How can a small protein hold a surface that is mostly polar, where arginines and acids sit close together and greasy footholds are few? That is the problem posed by this site on a restriction alleviation protein of the Lar family from Pseudomonas. A binder here has to match charges and satisfy hydrogen bonds as well as fill space.

The target's sequence is: MAALACSQCGALPERRLDPNSDMRVYACTGCKHRGELTTSEARALASWNLINDPDLPRHGCKPSPAPRFRQRAGLWGAYCSCGFDDAGYHSLEGARAGWARALR

The 89-residue binder that serves as the starting point is: VDESKNYYYFWAGNELLRYDKKTGELYVVYILDENDNYIKNDKPIAKSKKQGRKIFRKLLKIAIEKGYLDEKYFEGLSSYEDFLKIISQ

The predicted pose of the binder on its target:
Amino acid sequence: MAALACSQCGALPERRLDPNSDMRVYACTGCKHRGELTTSEARALASWNLINDPDLPRHGCKPSPAPRFRQRAGLWGAYCSCGFDDAGYHSLEGARAGWARALR
Amino acid sequence: VDESKNYYYFWAGNELLRYDKKTGELYVVYILDENDNYIKNDKPIAKSKKQGRKIFRKLLKIAIEKGYLDEKYFEGLSSYEDFLKIISQ
Repeated sequence: MAALACSQCGALPERRLDPNSDMRVYACTGCKHRGELTTSEARALASWNLINDPDLPRHGCKPSPAPRFRQRAGLWGAYCSCGFDDAGYHSLEGARAGWARALR
Repeated sequence: VDESKNYYYFWAGNELLRYDKKTGELYVVYILDENDNYIKNDKPIAKSKKQGRKIFRKLLKIAIEKGYLDEKYFEGLSSYEDFLKIISQ
């Protein structure tokens, strides 16, 4: 599975091995967008691709940007730059599913 | 909860904790700051197996109560029961 370009800025991600743990993460080389920090290589890549999927629904504001995903207090959420958000999920998979439901 | 061969990892609020399955040592590995940066922390929370288990159980209970970790995400995981056995000792 190939890593998608960042939905926020179009840059390719870098796979980063964490020197302080046996975890890894795919993170944008051009901005702060990133997937899950995890012990699983497959999960790290999959979570990055889940949140950068160009087919994710967008909030209907102008200019209708792709959502940004963030972790706060250990919980994930999806955020539109206009201020609309849906947060409180324990995984990026959960946050993506919640975002799709909120915008249906 | 994330798992490798030797460790359990979980988020307690903005702190990523690592529990050593063999020694019971508990570390804060990272603190997530307000700007989404992982701030390295390599100071142990506990230096003995007994102390580590006690602190880990308390932090896990608080994280569940505050909604930082939902107990239902452990259901159906093959490692969940092993995890509970370790922290209940």

No one has measured binding here; every structure and every outcome below is what a structure prediction model computes.

What does the starting design already do? Its D2 hydrogen-bonds to the target's T38 and T39, while its Y30 reaches D18 and N20. On a neighboring strand, D36 forms salt bridges with the target's R68 and R70, and Y38 hydrogen-bonds to R34.

What happens if this design takes N14D + L32S + S78T? The candidate comes out far behind in the prediction, and the starting design stays the best so far. Before the change, loop residue N14 hydrogen-bonds to the backbone of the target's A73, L32 on strand 3 packs against Q71, and S78 has no steady contact. Afterward the model cannot place the binder with confidence. The old contacts don't show which mutation matters.

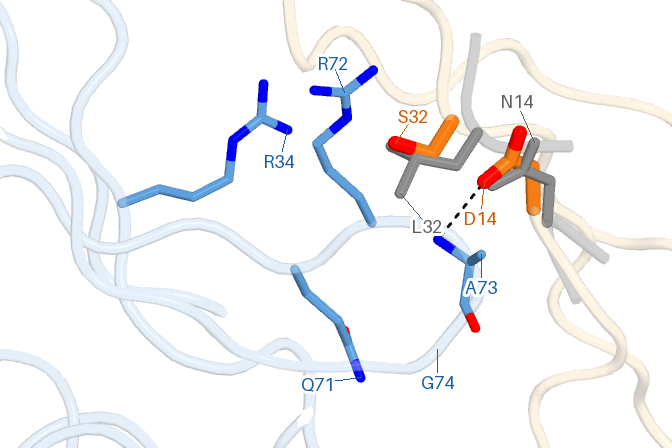
N14D and L32S in close-up, with the old side chains gray, the new ones orange, and the target's R34, Q71, R72, A73 and G74 blue. Dashes in these pictures mark polar contacts in a single prediction; the discussion ignores those that don't recur across predictions.

And if N14D + L32S are joined by D42K instead, again on the starting design? This candidate also falls far behind in the prediction, so nothing is carried forward. D42 sits in a loop without steady target contact, and N14 and L32 have the same roles at A73 and Q71 as before. The binder's placement is again uncertain, and the shared pair is only a suspect, since it was never tried alone.

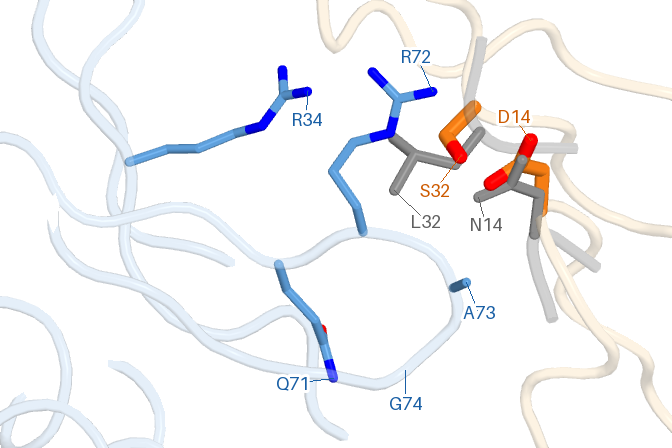
N14D and L32S beside the target's R34, Q71, R72, A73 and G74.

What do G13R + G52A + Y73S do to the starting design? They come out ahead in the prediction, and all three are kept in the new best design so far. R13 keeps the backbone pairing with the target's G74 and adds packing on A73. S73 trades Y73's contact with H90 for one with Y89, and helix residue 52 touches nothing steadily in either form. Nearby, K72 gains a salt bridge with D86 and packs on Y89, though Y68 loses its backbone hydrogen bond to H90. The new charge pairing probably helps, but the gain belongs to the group.

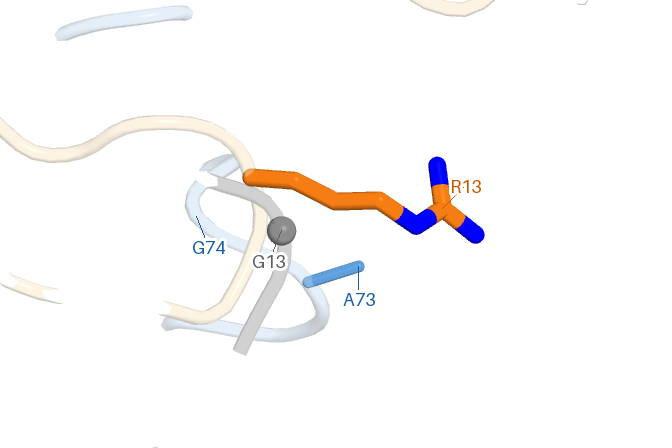
G13R in close-up, with the target's A73 and G74.

Can that design accept Y7Q + N37V + K72T? The candidate lands far behind in the prediction, and the best design so far is unchanged. Y7 and N37 make only slight contact with the target's D22 and K32. K72 does more: it pairs with D86, hydrogen-bonds to the backbone of A87, and packs on G88 and Y89. No trustworthy placement remains after the change. Threonine has no charge to offer D86, which likely contributes.

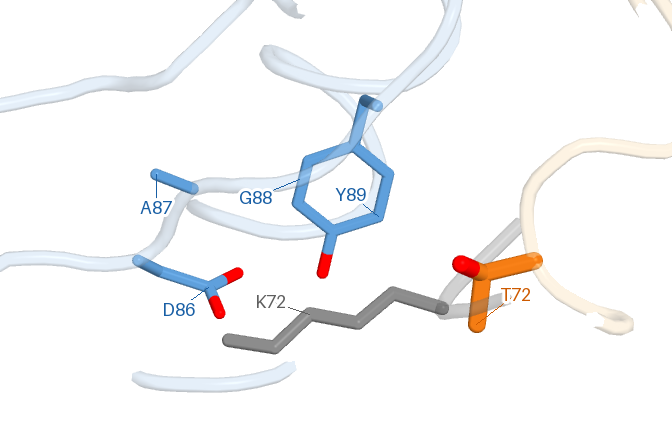
K72T, with the variant laid onto the earlier design's pose, near the target's D86, A87, G88 and Y89.

How does the same best design respond to W11I + N14D + Y38F? It drops far behind in the prediction, and none of the three is kept. W11 had packed on the target's Q71, N14 had brushed A73 and G74, and Y38 had hydrogen-bonded to R34 while packing on R34 and L37. The model finds no reliable placement for the new version. Phenylalanine keeps the ring but lacks the hydroxyl, so a lost polar contact is one plausible factor among three changes.

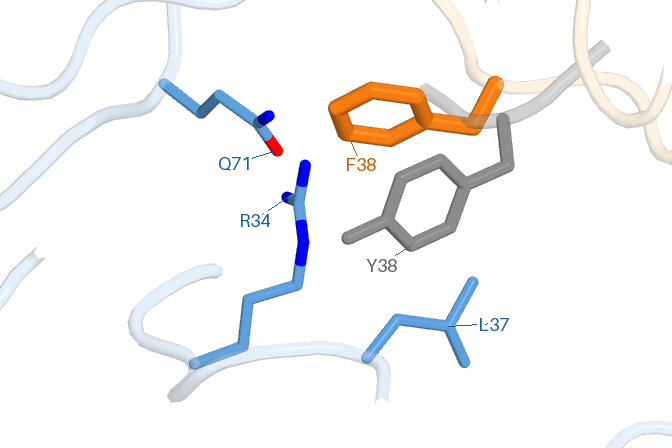
Y38F, with the variant laid onto the earlier design's pose, near the target's R34, L37 and Q71.

What if position 38 becomes aliphatic, in E3S + N14L + Y38I? This candidate, too, is far behind in the prediction, leaving the best design so far in place. E3 had made a backbone hydrogen bond to the target's T39, and N14 had only light contact with A73 and G74. Isoleucine has neither the ring nor the hydroxyl that Y38 brings to R34 and L37, which may hurt. With the binder's position now unsettled, the shares of blame can't be separated.

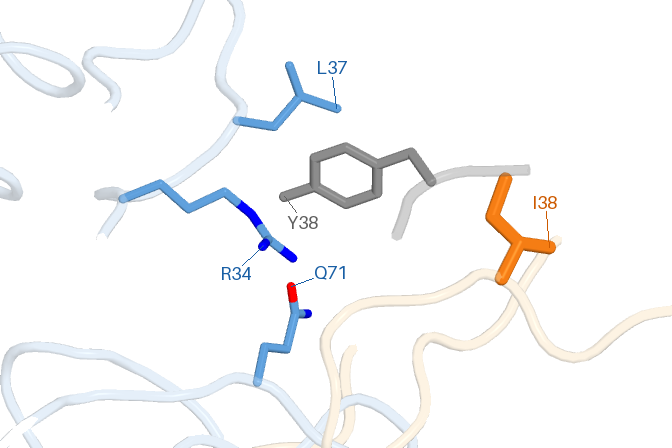
Y38I, with the variant laid onto the earlier design's pose, near the target's R34, L37 and Q71.

Where do Y30I + L32S + S73Y lead? They come out ahead in the prediction and become part of the best design so far. I30 gives up Y30's hydrogen bonds to the target's D18 and N20 and keeps only light contact with D18 and L37. S32, however, hydrogen-bonds to the backbone of A73 and G74, where L32 had packed on Q71. Y73 now packs on G88 and Y89. Elsewhere, L16 gains packing on M23 and N37 a hydrogen bond to K32, while Y38 loses its bond to R34. A small polar side chain plausibly suits the exposed backbone at A73 and G74, although the three mutations arrive together.

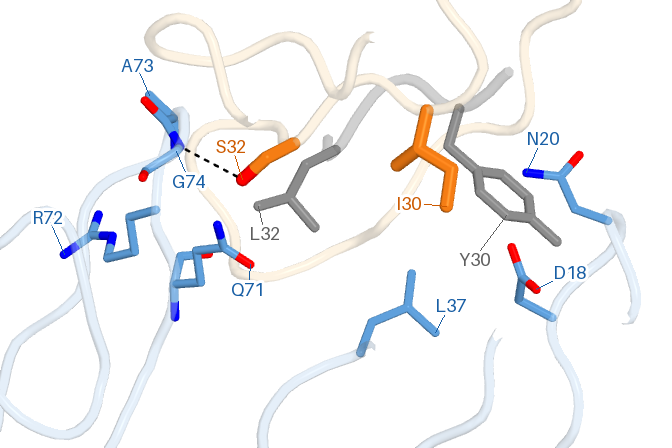
L32S and Y30I, with the target's D18, N20, L37, Q71, R72, A73 and G74.

Does this new best design tolerate N14V + Y38F + K40R? The prediction puts the candidate far behind, and it is set aside. N14 had packed on the target's A73, and K40 had lightly touched P19. Y38 had packed on R34, L37 and Q71 and hydrogen-bonded to Q71. Phenylalanine cannot replace that hydrogen bond, a likely cost, but the uncertain placement hides what each mutation does.

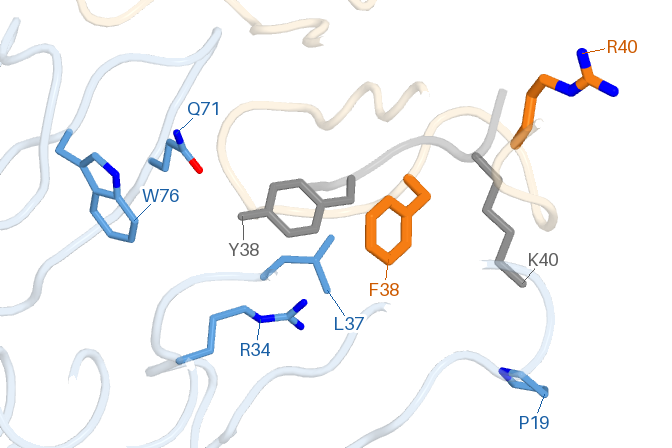
Y38F and K40R, with the target's P19, R34, L37, Q71 and W76.

What about R13K + L16F + E75R? The candidate finishes far behind in the prediction, so the best design so far stands. R13 had grazed the target's A73 and G74, L16 had packed on M23, and E75 had lightly touched H90. R13K even preserves the positive charge. These modest contacts don't explain so large a drop, and the model offers no dependable new pose to examine.

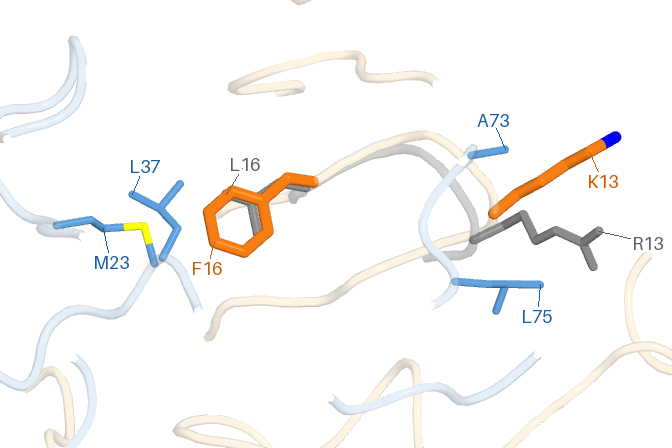
L16F and R13K, with the variant laid onto the earlier design's pose, near the target's M23, L37, A73 and L75.

Can residues at the edge of the interface change, as in Y7M + L69D + F74Y? Such a candidate is far behind in the prediction, and the best design so far keeps its place. Y7 had slight contact with the target's D22, and L69 and F74 with H90. The binder now sits differently: M7 grazes N20, Y74 grazes K32, and D69 has no steady contact. Why these light-contact positions should matter so much is not clear from the contacts.

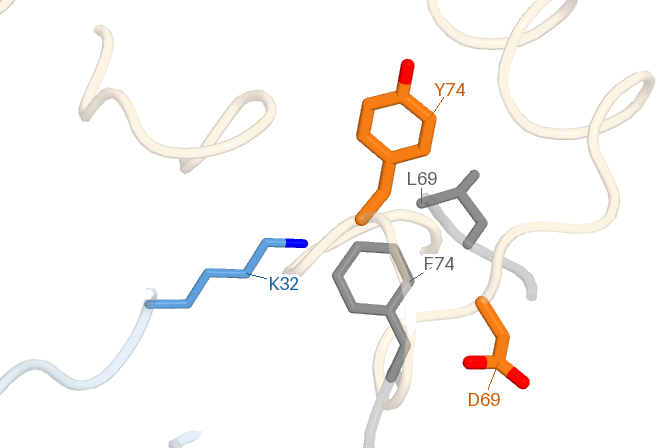
F74Y and L69D, with the old binder laid onto the new pose, near the target's K32.

What follows from E3K + R13Y + Y73W? A large loss: the candidate is far behind in the prediction and isn't adopted. E3's backbone bond to the target's T39, R13's light touch on A73 and G74, and Y73's packing on G88 and Y89 all disappear. The pose shifts, and S4 and Y9 lose their hydrogen bonds to D22. Tryptophan's greater bulk may fit poorly where Y73 sat, but the other two mutations could equally drive the shift.

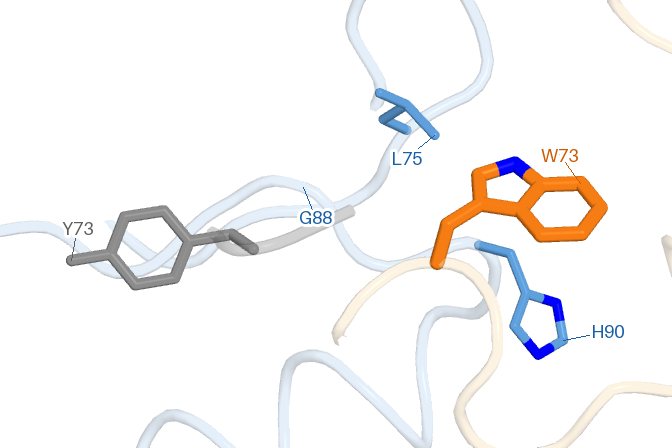
Y73W, with the old binder laid onto the new pose, near the target's L75, G88 and H90.

How does Y7G + N14F + I30Q fare? Far behind in the prediction, with the best design so far unchanged. Y7 had brushed the target's D22, N14 had packed on A73, and I30 had lightly touched D18 and L37. In a different pose, G7 has no steady contact, F14 makes a backbone hydrogen bond to R16, and Q30 pairs through its backbone with L17. The binder has left its former site, and the contacts don't say which mutation moved it.

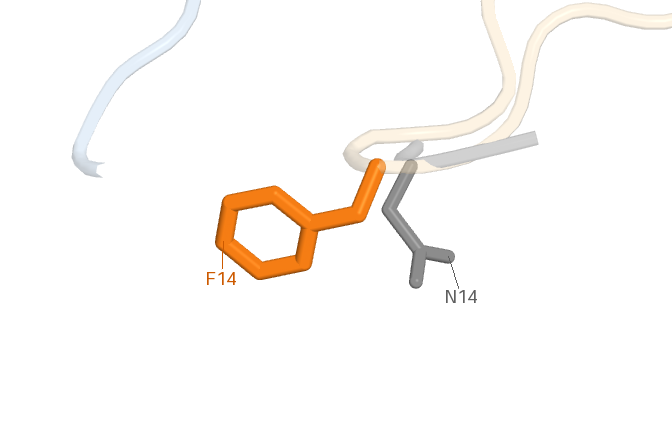
N14F, with the old binder laid onto the new pose and no target residue close enough to be drawn.

Is one acid as good as another in D2E + R13H + E75D? This candidate sits far behind in the prediction, and D2 is retained. E2 still hydrogen-bonds to the target's T38 and T39 but comes close to E36, a like charge. H13 packs on A73, while D75 loses E75's slight touch on H90. There are gains as well: S4 packs on D22, and Y9 and R18 hydrogen-bond to the backbones of D22 and N20. Repulsion between E2 and E36 may be part of the cost.

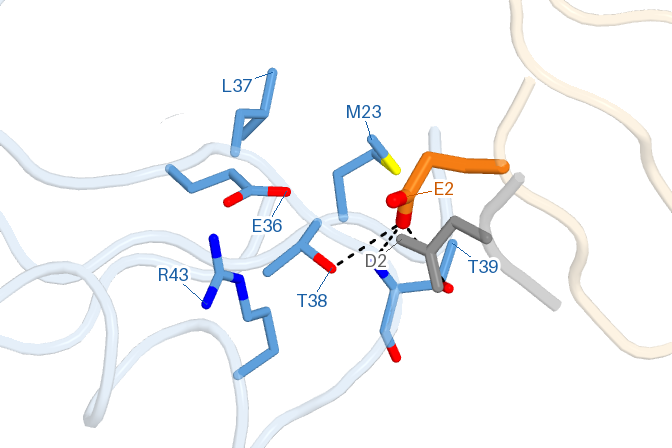
D2E, with the target's M23, E36, L37, T38, T39 and R43.

What does the interface lose with I30V + D36A + Y73M? Nearly everything, since the candidate is far behind in the prediction without a confident placement; the best design so far holds. I30 had only light contacts, and Y73 had packed on the target's G88 and Y89. D36 had formed a salt bridge with R34, packed on R70, and hydrogen-bonded to the backbone of Q71. Alanine has no charge with which to answer R34, which probably contributes.

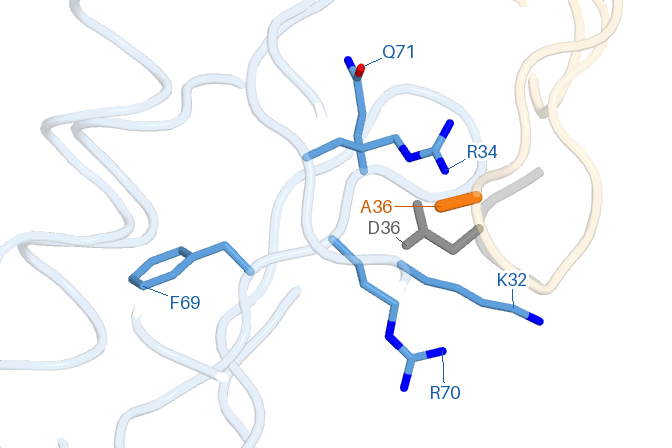
D36A, with the target's K32, R34, F69, R70 and Q71.

Would N14M + F74T + Y80L do better? No, it comes out far behind in the prediction, and none of it is carried forward. M14 still packs on the target's A73, as N14 did, but T74 loses a slight touch on H90, and residue 80 has no steady contact either way. The pose shifts, and N37 loses its hydrogen bond to K32. These small differences don't account for the large drop.

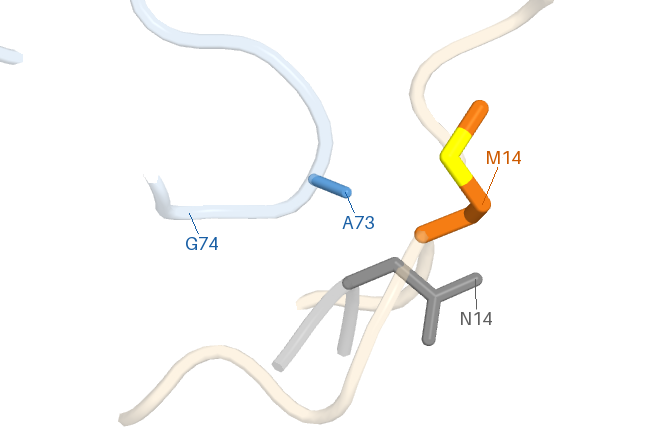
N14M, with the target's A73 and G74.

What if E34R + K40Y + Y73Q are tried on the same best design? The result is far behind in the prediction, despite several new contacts. Binder R34 loses E34's backbone bond to the target's R72 and lightly touches R70; Y40 packs on D18, and Q73 makes a backbone hydrogen bond to H90. S4, Y9 and W11 also gain contacts, with D22, the backbone of D22, and G74. Placing a positive charge near R70 may be unfavorable, though the bundle doesn't isolate it.

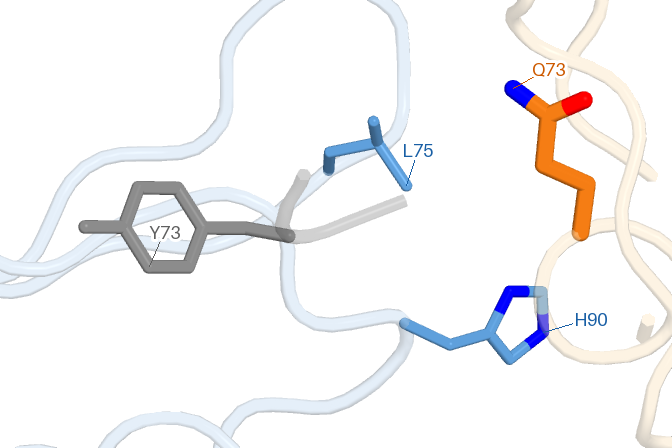
Y73Q, with the old binder laid onto the new pose, near the target's L75 and H90.

And what do N14D + I30Y + I62V bring? They come out ahead in the prediction, and all three enter the best design so far. D14 packs on the target's A73 just as N14 did, and residue 62 has no steady contact before or after. Y30 restores hydrogen bonds to D18 and N20 and packs on both, along with L37. D2 gains packing on M23, V29 on N20, and Y9 a bond to the backbone of D22. In exchange, L16 loses M23, and N35 and N37 lose their bonds to K32. Tyrosine's mix of ring and hydroxyl plausibly suits this spot, but it isn't tested alone.

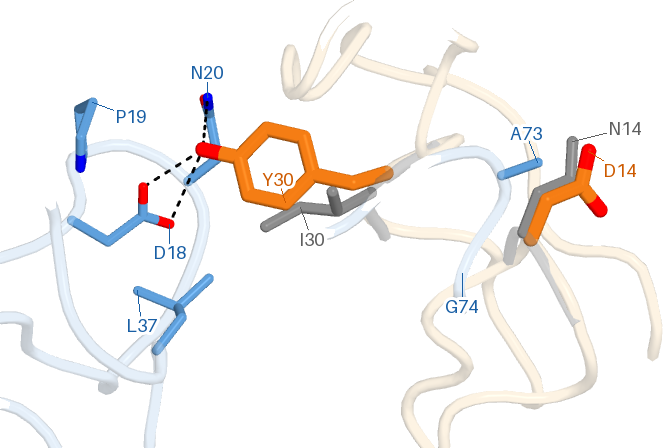
I30Y and N14D, with the target's D18, P19, N20, L37, A73 and G74.

Which design is the overall best? It is this last one, far ahead of the start in the prediction, carrying G13R + N14D + L32S + G52A + I62V relative to the starting sequence: VDESKNYYYFWARDELLRYDKKTGELYVVYISDENDNYIKNDKPIAKSKKQARKIFRKLLKVAIEKGYLDEKYFEGLSSYEDFLKIISQ

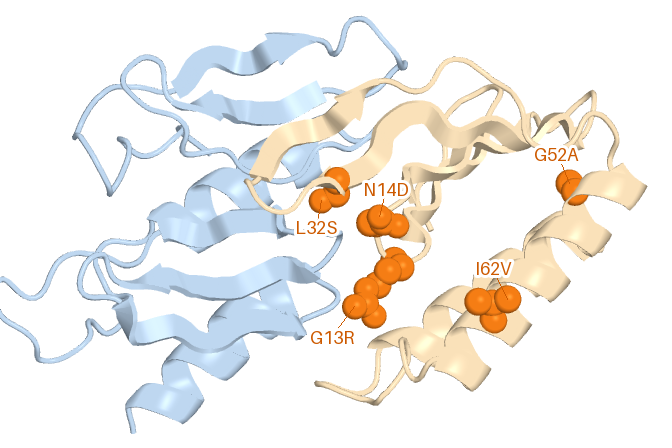
The whole final complex, with the target pale blue, the binder pale orange, and the side chains that differ from the start shown as orange spheres.

So what does this target want from a binder? The predictions favor polar side chains matched to their surroundings. An acid at D2 serves T38 and T39, and the longer glutamate risks crowding E36. Another acid, D36, answers the target's R34, while a lysine at 72 answers D86; neutral replacements at both fall far behind, though always in company.

Tyrosine looks favored at 38, where it meets R34, L37 and Q71; both phenylalanine and isoleucine fail there in the prediction, again within bundles. At 30, tyrosine makes the richer contacts with D18, N20 and L37, yet isoleucine also appears in a candidate that came out ahead. At 73, tyrosine and serine both appear in such candidates, whereas tryptophan, methionine and glutamine do not; in the final design, Y73 packs on Y89 and hydrogen-bonds to R101.

Near A73 and G74, a small polar residue at 32 can serve the exposed backbone, but L32S and N14D each appear in both losing and winning groups, so their value seems to depend on the rest of the design. It is prudent to avoid removing charges that have partners, placing positive charge beside the target's arginines, or assuming that a lightly touching residue is free to change.